# Reshaping a nanobody interface against a Sphingomonas tail terminator

The starting design was a 117-residue nanobody modelled against a tail terminator protein from Sphingomonas. Every structure and binding effect described here was computed rather than measured, however plausible it looks.

Target sequence: MLTLSPIVAVLRTGFKSVDGVLEAPAQSDLPRALPALFVVPAADTAAPNTLSGARDQRVTFDFSVLVTVAARIGQGQVSDELKASEDRVIELVVGWTHPDASSPVDYVGGRLANVSAGSVTWEVRLRCAYRLRMRG

Starting nanobody: EVQLVESGGGLVQPGGSLRLSCAASGGTFSSLGMGWFRQAPGKEREFVAAIFTFNGTIAYADSVKGRFTISADNSKNTAYLQMNSLKPEDTAVYYCAKLYFDPTYDWGQGTLVTVSS

Computed backbone of the complex, before any changes:
Amino acid sequence: MLTLSPIVAVLRTGFKSVDGVLEAPAQSDLPRALPALFVVPAADTAAPNTLSGARDQRVTFDFSVLVTVAARIGQGQVSDELKASEDRVIELVVGWTHPDASSPVDYVGGRLANVSAGSVTWEVRLRCAYRLRMRG
Amino acid sequence: EVQLVESGGGLVQPGGSLRLSCAASGGTFSSLGMGWFRQAPGKEREFVAAIFTFNGTIAYADSVKGRFTISADNSKNTAYLQMNSLKPEDTAVYYCAKLYFDPTYDWGQGTLVTVSS
């Protein structure tokens, strides 16, 4: 997989609350500013090796940005805030290339990930690639 | 509130095995997943393994890949860490964490694992 910290850093240029799911937080139960973003790995998928005597496989890395916004009864603005946040995520990361990637980030899709008391979470699904290389 | 209780730590020889358990009780069941972190003396807490129930993904730190296995029993709200081929550098306090979408963490009290001859 690719490391999440470069993705978190790019998103922090446009959002106040961004964390990678695999980084241990130093502390804090304090409330986070909304919208809050959580970067999560989803999958690695390797294409077959096509080289003889060496290895060079394209690996597709899927990851998600979970966007959590406040939800209030009777507002009708939850979808507006989710869309604004998703659009900003796309603007920041789609077309950007991770330092260890061989391709820029592509948008894959979005879906509703969770609904709880007072909040809604949207998953922005993203993809890029890297190379698995070995000489022998 | 959510309480996480780790168990299964102890002293083991190099090459040995341990199985850690983390039972979650109280609070909501709606979470991103569960994971294990560890902290060796004088070092920062580091990621070990996670199971993300919302999408079925399992992730390992490179240092434990192939030796450690995370699993979960959702009916018991319990996560497990099977640790095989243990090395002295695996010596640490192991913390269970419950991961939430907003993104917050609940932490257990920790269980000590010592790998030593």
């Amino acid at each position: 997989m690719l490391t999440l910290s470069p993705i978190v850093a790019v998103l922090r240029t446009g959002f106040k609350s961004v964390d990678g799911v695999l980084e241990a937080p130093a502390q804090s139960d304090l409330p986070r500013a909304l919208p809050a973003l959580f970067v999560v790995p989803a999958a690695d998928t390797a294409a077959p090796n096509t080289l003889s005597g060496a290895r060079d496989q394209r690996v597709t890395f899927d990851f998600s940005v979970l966007v959590t916004v406040a939800a209030r009864i009777g507002q009708g603005q939850v979808s507006d805030e989710l869309k604004a946040s998703e659009d900003r995520v796309i603007e920041l990361v789609v077309g950007w290339t991770h330092p260890d990637a061989s391709s820029p980030v592509d948008y894959v899709g979005g879906r509703l990930a969770n609904v709880s008391a007072g909040s809604v979470t949207w998953e922005v699904r993203l993809r890029c690639a890297y190379r698995l290389r070995m000489r022998g | 509130e959510v309480q996480l209780v780790e168990s299964g730590g102890g002293l083991v020889q190099p090459g040995g095995s341990l199985r850690l358990s983390c039972a979650a009780s109280g609070g909501t069941f709606s979470s991103l997943g569960m994971g294990w972190f560890r902290q060796a003396p004088g070092k920062e807490r580091e990621f070990v393994a996670a199971i993300f129930t919302f999408n079925g993904t399992i992730a390992y730190a490179d240092s434990v890949k192939g030796r450690f296995t995370i699993s979960a029993d959702n009916s018991k709200n319990t996560a497990y860490l099977q640790m095989n081929s243990l090395k002295p550098e695996d010596t640490a306090v192991y913390y269970c964490a419950k991961l939430y979408f907003d993104p917050t963490y609940d932490w257990g009290q920790g269980t000590l694992v010592t790998v030593s001859s």

Numbering runs sequentially along each chain, without an antibody scheme. The binder's CDR loops covered a largely hydrophobic surface: Leu32 lay on target Phe38, Phe52 on target Val21, Leu22, Val40 and Pro41, and both Phe54 and Phe101 on target Leu66. Its framework residues Phe37, Arg45, Phe47 and Trp107 rested against the target loop carrying Leu22, Ala24 and Pro25. This design was the first lead.

## Round 1: Phe101Asn/Asp102Gln/Tyr105Thr

The predicted consequence of Phe101Asn/Asp102Gln/Tyr105Thr for complex formation was a loss. In CDR3, Phe101 had packed against target Leu66, Asn114 and Thr121, while Tyr105 had covered target Pro25 and Phe38 and hydrogen-bonded to the backbone of Val21 and Glu23. Binder Asp102 had only grazed the surface. The variant could not be placed reliably, but small polar side chains probably could not replace both rings.

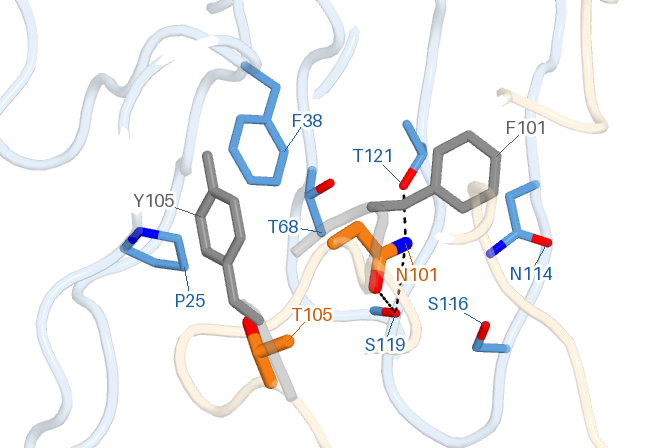
Phe101Asn and Tyr105Thr, with old side chains gray and new ones orange, near target Pro25, Phe38, Asn114 and Thr121 in blue. These views use one predicted model apiece and draw its polar contacts as dashes; only those that persist from model to model count as bonds in the text.

## Round 2: Phe54Pro/Asn55Ser/Asp102Tyr

Predicted affinity for Phe54Pro/Asn55Ser/Asp102Tyr was compromised. Binder Phe54 had rested on target Val40 and Leu66, whereas Asn55 and Asp102 were peripheral. Proline removes the aromatic ring and restricts the backbone, which may have disturbed CDR2, although no dependable structure emerged to show this.

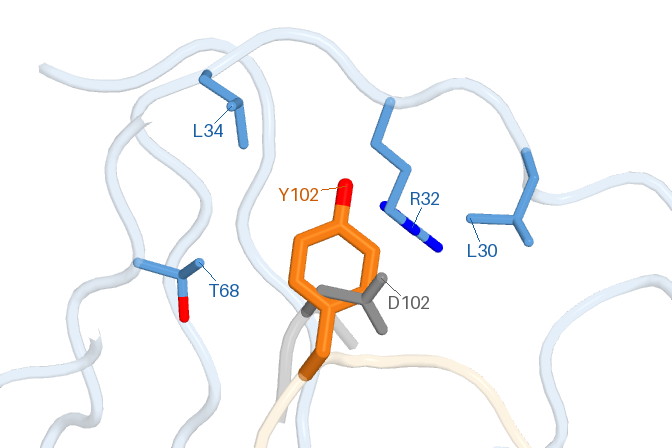
Asp102Tyr beside target Leu30, Arg32, Leu34 and Thr68.

## Round 3: Ser30Arg/Phe52Glu/Asn55Gln

Once Ser30Arg/Phe52Glu/Asn55Gln was made, the binder was expected to grip more loosely than the current lead. Its Ser30 had hydrogen-bonded to target Asn114, and its Phe52 had sat among nonpolar side chains. Burying a carboxylate there would mean shedding water with no compensating charge. That is a likely cost, but the new contacts were uncertain.

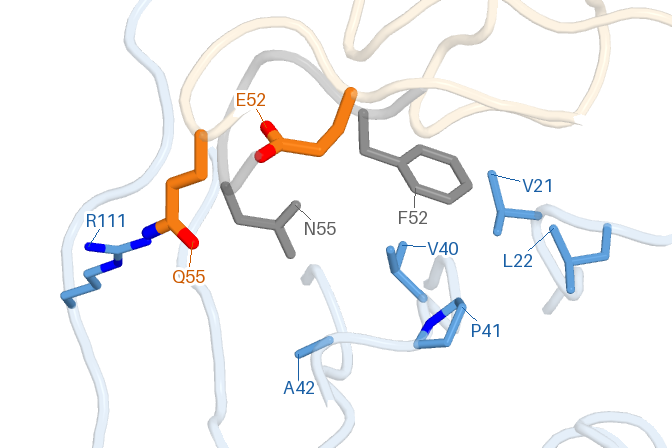
Phe52Glu and Asn55Gln laid onto the earlier pose, near target Val21, Leu22, Val40 and Pro41.

## Round 4: Tyr100Gly/Tyr105Val

Tyr100Gly/Tyr105Val brought a computed loss in complex formation, so the starting design remained the current lead. Binder Tyr100 had only brushed target Phe38, though glycine could have loosened CDR3. Valine at 105 lacks the reach and hydroxyl with which tyrosine could bond to the target backbone. Without a trustworthy pose, both explanations remained inferences.

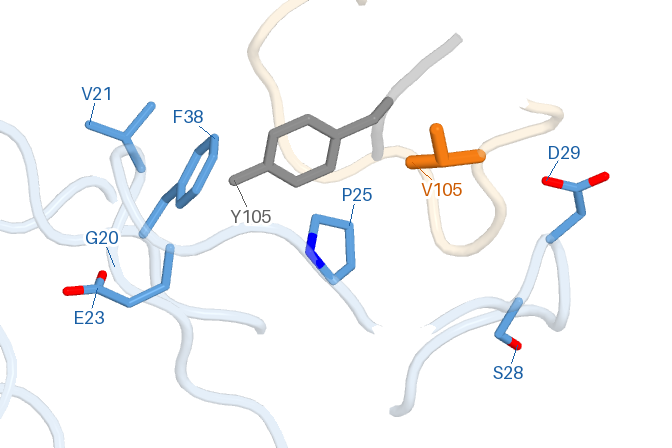
Tyr105Val superimposed on the earlier pose, near target Val21, Glu23, Pro25 and Phe38.

## Round 5: Thr57Ala/Leu99Phe/Tyr105Arg

Modelled affinity for Thr57Ala/Leu99Phe/Tyr105Arg was improved, and all three mutations were carried forward. Binder Arg105 gave up packing on target Phe38 but kept Pro25 and the bonds to the Val21 and Glu23 backbone, adding a salt bridge and a backbone hydrogen bond with target Asp29. Arginine's length and hydrogen-bond donors seemed to suit this loop.

Binder Phe99 pressed on target Val21, which leucine had scarcely reached. Ala57 stayed against target Ala42 but lost threonine's hydrogen bond. The gain could not be assigned to any one mutation.

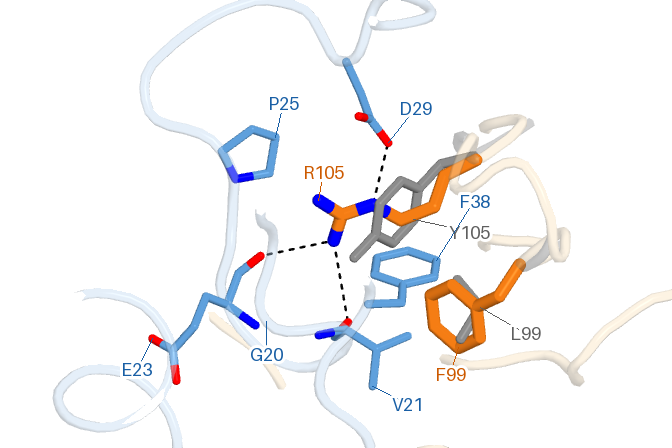
Tyr105Arg and Leu99Phe with target Val21, Glu23, Pro25 and Asp29.

## Round 6: Phe52Ala/Phe101Asp/Arg105Lys

With Phe52Ala/Phe101Asp/Arg105Lys, the binder was predicted to hold the target far more loosely than the current lead did. The mutations removed the rings covering the target's Val21 and Leu66 patches, while lysine kept arginine's charge with less hydrogen-bonding capacity. No convincing arrangement was found, and lost hydrophobic packing seemed the likeliest cause.

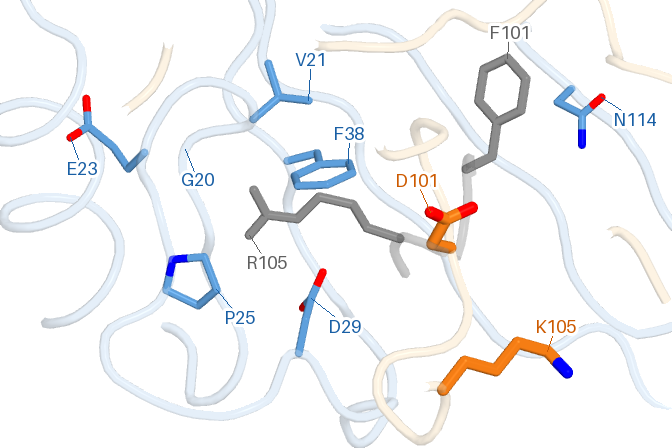
Phe101Asp and Arg105Lys laid onto the earlier pose, near target Glu23, Asp29, Phe38 and Asn114.

## Round 7: Leu32Phe/Phe99Asp/Phe101Lys

For Leu32Phe/Phe99Asp/Phe101Lys, the predicted effect on complex formation was a large loss. In the current lead, Leu32 touched target Phe38 and Leu66, Phe99 touched Val21, and Phe101 also reached Leu66. Placing charges against this oily surface was probably costly. The variant's position was unresolved, and the effect of enlarging residue 32 could not be separated out.

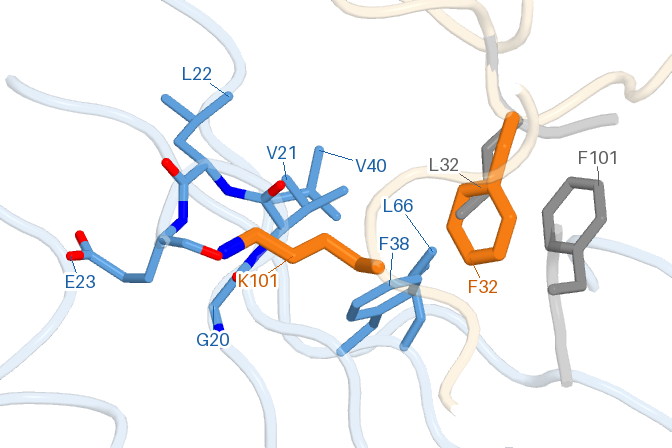
Phe101Lys and Leu32Phe superimposed on the earlier pose, near target Val21, Phe38, Val40 and Leu66.

## Round 8: Asn55Leu/Tyr100Phe/Asp102Thr

Computed affinity for Asn55Leu/Tyr100Phe/Asp102Thr was severely compromised, with no reliable pose. In the current lead, Asn55 hydrogen-bonded to the backbone of target Pro41, which a leucine side chain cannot do. Binder Tyr100 and Asp102 had made only glancing contact, so the contacts did not readily explain so large a drop.

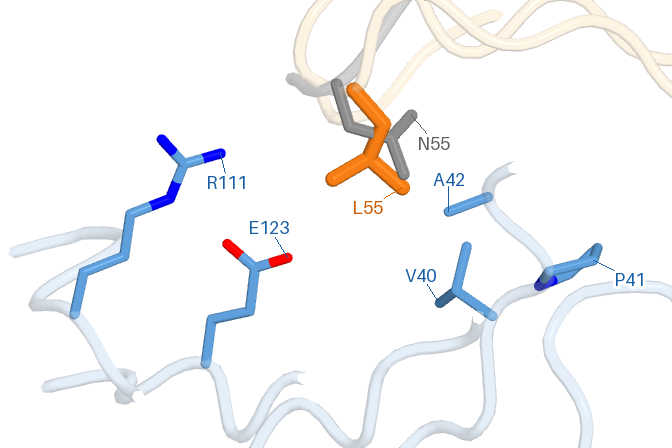
Asn55Leu beside target Val40, Pro41, Ala42 and Arg111.

## Round 9: Leu32Asn/Ala50Gly/Tyr100Asp

After Leu32Asn/Ala50Gly/Tyr100Asp, the expected grip was much looser than the current lead's. A polar amide replaced the leucine that had faced target Phe38 and Leu66, plausibly a poor match. Binder Ala50 and Tyr100 had hardly met the target but might have supported the loops. The variant could not be positioned well enough to distinguish these possibilities.

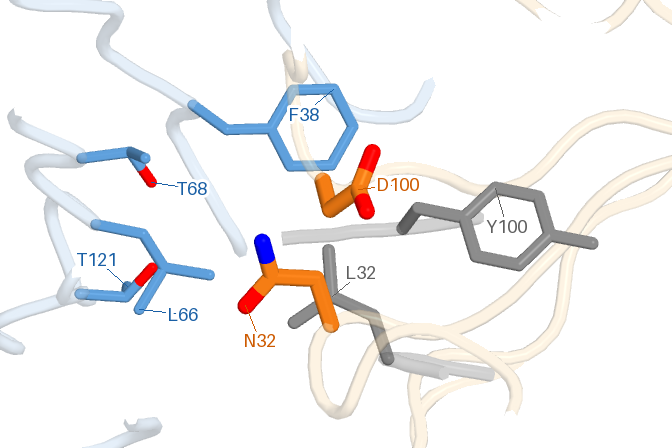
Leu32Asn and Tyr100Asp with target Phe38, Leu66, Thr68 and Thr121.

## Round 10: Leu32Ile/Phe54Tyr/Phe101Gln

Leu32Ile/Phe54Tyr/Phe101Gln produced a large predicted loss in complex formation. All three original side chains had converged on target Leu66. Altered branching, an added hydroxyl and an amide in place of a ring may together have spoiled that hydrophobic cluster, although the resulting geometry was uncertain.

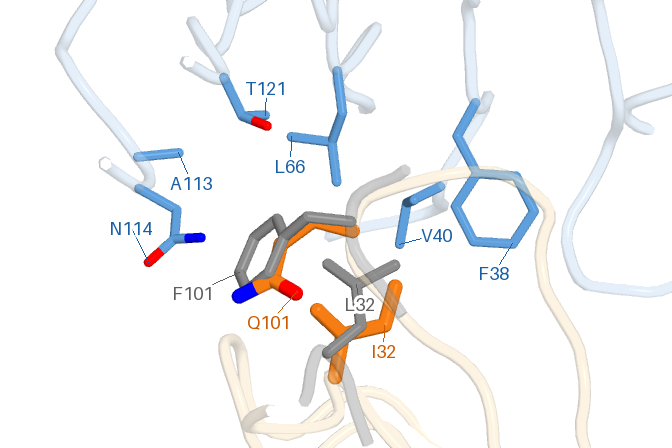
Phe101Gln and Leu32Ile near target Phe38, Leu66, Asn114 and Thr121.

## Round 11: Phe29Ser/Leu32Phe/Thr104Ser

Predicted affinity for Phe29Ser/Leu32Phe/Thr104Ser was improved, making this the current lead. Binder Phe32 kept target Phe38 and Leu66 and also reached Val21. Ser29, like its predecessor, made no steady contact, and Ser104 only skimmed target Phe38. Elsewhere, binder Phe54 gained a backbone hydrogen bond to target Arg111 and contact with Glu123.

Fuller packing at 32 was a reasonable explanation, though not an isolated one. Leu32Phe had also appeared in round 7, suggesting that its charged companions caused that loss.

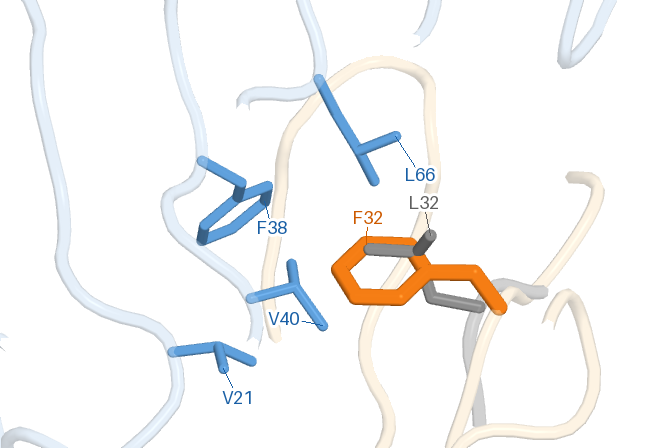
Leu32Phe among target Val21, Phe38, Val40 and Leu66.

## Round 12: Ala57Phe/Pro103Trp

Once Ala57Phe/Pro103Trp was made, the binder was predicted to grip far more tightly than the current lead, and both mutations were kept. Binder Pro103 had rested on target Ala36 and Phe38. Tryptophan retained these, extended across target Ser17, Val18, Asp19, Leu30, Arg32, Leu37 and Thr68, and hydrogen-bonded to the Leu37 backbone. An indole offers a broad face and an NH donor, apparently a good match for this mixed surface.

Binder Phe57 spread from target Ala42 onto Met1, Pro41 and Ala43, so either mutation could have contributed. Binder Arg105 gained a salt bridge to target Asp19, Asp102 a backbone bond to target Arg32, and Asn55 contact with target Ala42, while Phe54 lost its round 11 additions.

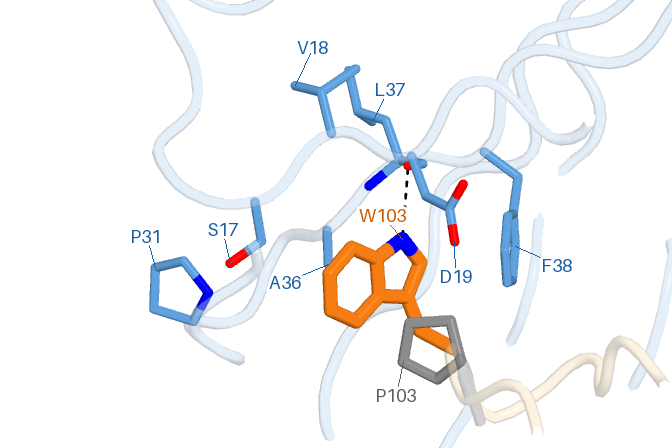
Pro103Trp with target Ser17, Val18, Asp19, Ala36, Leu37 and Phe38.

## Round 13: Ser30Thr/Phe57Tyr/Tyr100Ile

Modelled affinity for Ser30Thr/Phe57Tyr/Tyr100Ile was sharply reduced. Binder Tyr57 lost target Met1, Thr30 settled against target Asn114, and Ile100 remained marginal. Elsewhere, binder Phe32 lost target Val40, Asn55 lost target Ala42, and Phe101 lost its backbone bond to target Thr121, although Trp103 and Trp107 picked up target Pro31 and Pro25, respectively. These scattered changes suggested a shifted fit but did not fully account for the size of the loss.

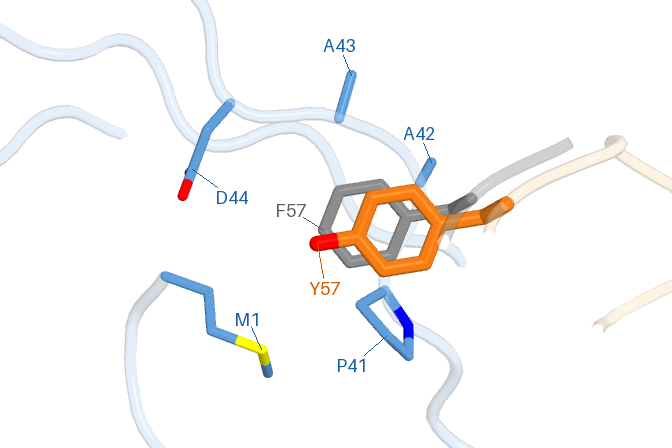
Phe57Tyr beside target Met1, Pro41, Ala42 and Ala43.

## Round 14: Phe32Leu/Trp103Asn/Arg105Tyr

With Phe32Leu/Trp103Asn/Arg105Tyr in place, the expected grip was looser than the current lead's. Binder Leu32 no longer reached target Val21 or Val40. Asn103 hydrogen-bonded to target Asp19, Arg32 and Leu37 but covered much less surface than tryptophan. Tyr105 regained target Phe38 and bonded to the Gly20 and Val21 backbone, while the Asp19 salt bridge disappeared. The new interactions apparently did not repay the lost packing and charge pairing.

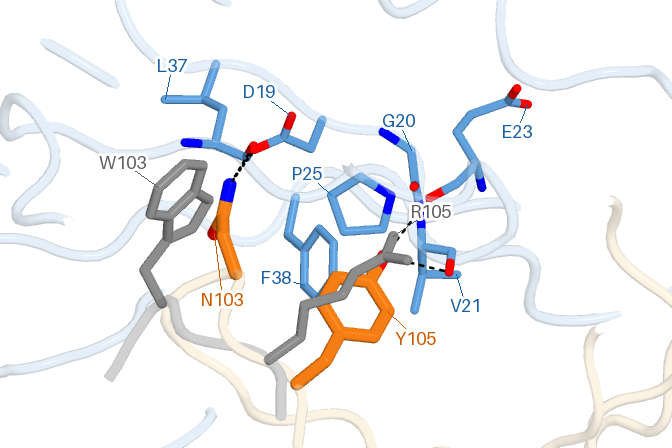
Trp103Asn and Arg105Tyr with target Asp19, Gly20, Val21, Leu37 and Phe38.

## Round 15: Phe57Leu/Phe99Ser/Arg105Leu

The computed consequence of Phe57Leu/Phe99Ser/Arg105Leu for complex formation was a large loss. The binder gave up rings that had covered target Val21 and the patch around Ala42, and leucine at 105 could not pair with target Asp19. Several attachments were probably weakened at once, though no credible pose was available to confirm it.

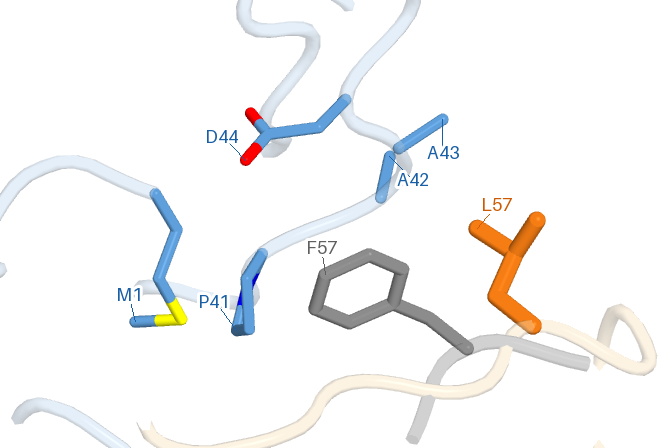
Phe57Leu near target Met1, Pro41, Ala42 and Ala43.

## The final design and what the target wants

The round 12 design was the best overall, with far better predicted binding than the start. It carried Phe29Ser/Leu32Phe/Thr57Phe/Leu99Phe/Pro103Trp/Thr104Ser/Tyr105Arg.

Final nanobody: EVQLVESGGGLVQPGGSLRLSCAASGGTSSSFGMGWFRQAPGKEREFVAAIFTFNGFIAYADSVKGRFTISADNSKNTAYLQMNSLKPEDTAVYYCAKFYFDWSRDWGQGTLVTVSS

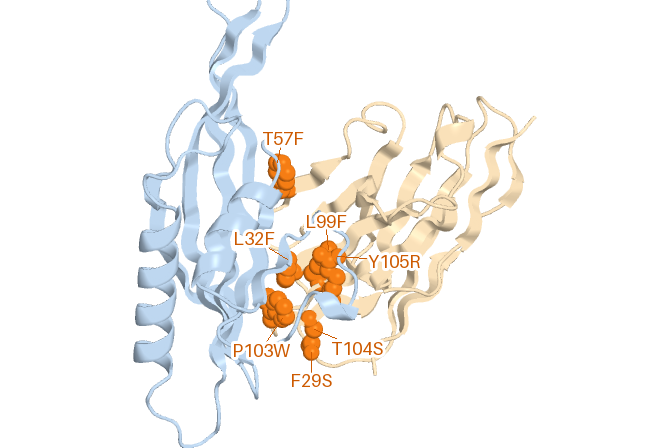
The final complex, with the target pale blue, the binder pale orange and side chains that differ from the start as orange spheres.

The predictions favored broad aromatic coverage of the target's Val21, Leu22, Phe38, Val40 and Leu66, supplied by phenylalanines at binder positions 32, 52, 54, 99 and 101. Around that core, they favored phenylalanine at 57 against target Met1 and Pro41 to Ala43, and tryptophan at 103 spanning the target strands bearing Asp19 and Leu37. Polar side chains fitted where they had partners: binder Arg105 with target Asp19 and the Glu23 backbone, and binder Asn55 with the target's Pro41 backbone.

The predictions disfavored combinations that put charged, small or polar residues into the hydrophobic core, or short side chains at 105. Every variant that replaced binder Tyr100 also fared worse, despite its minimal contact. Because mutations always came in groups, these preferences are better supported as a pattern than as rules for single positions.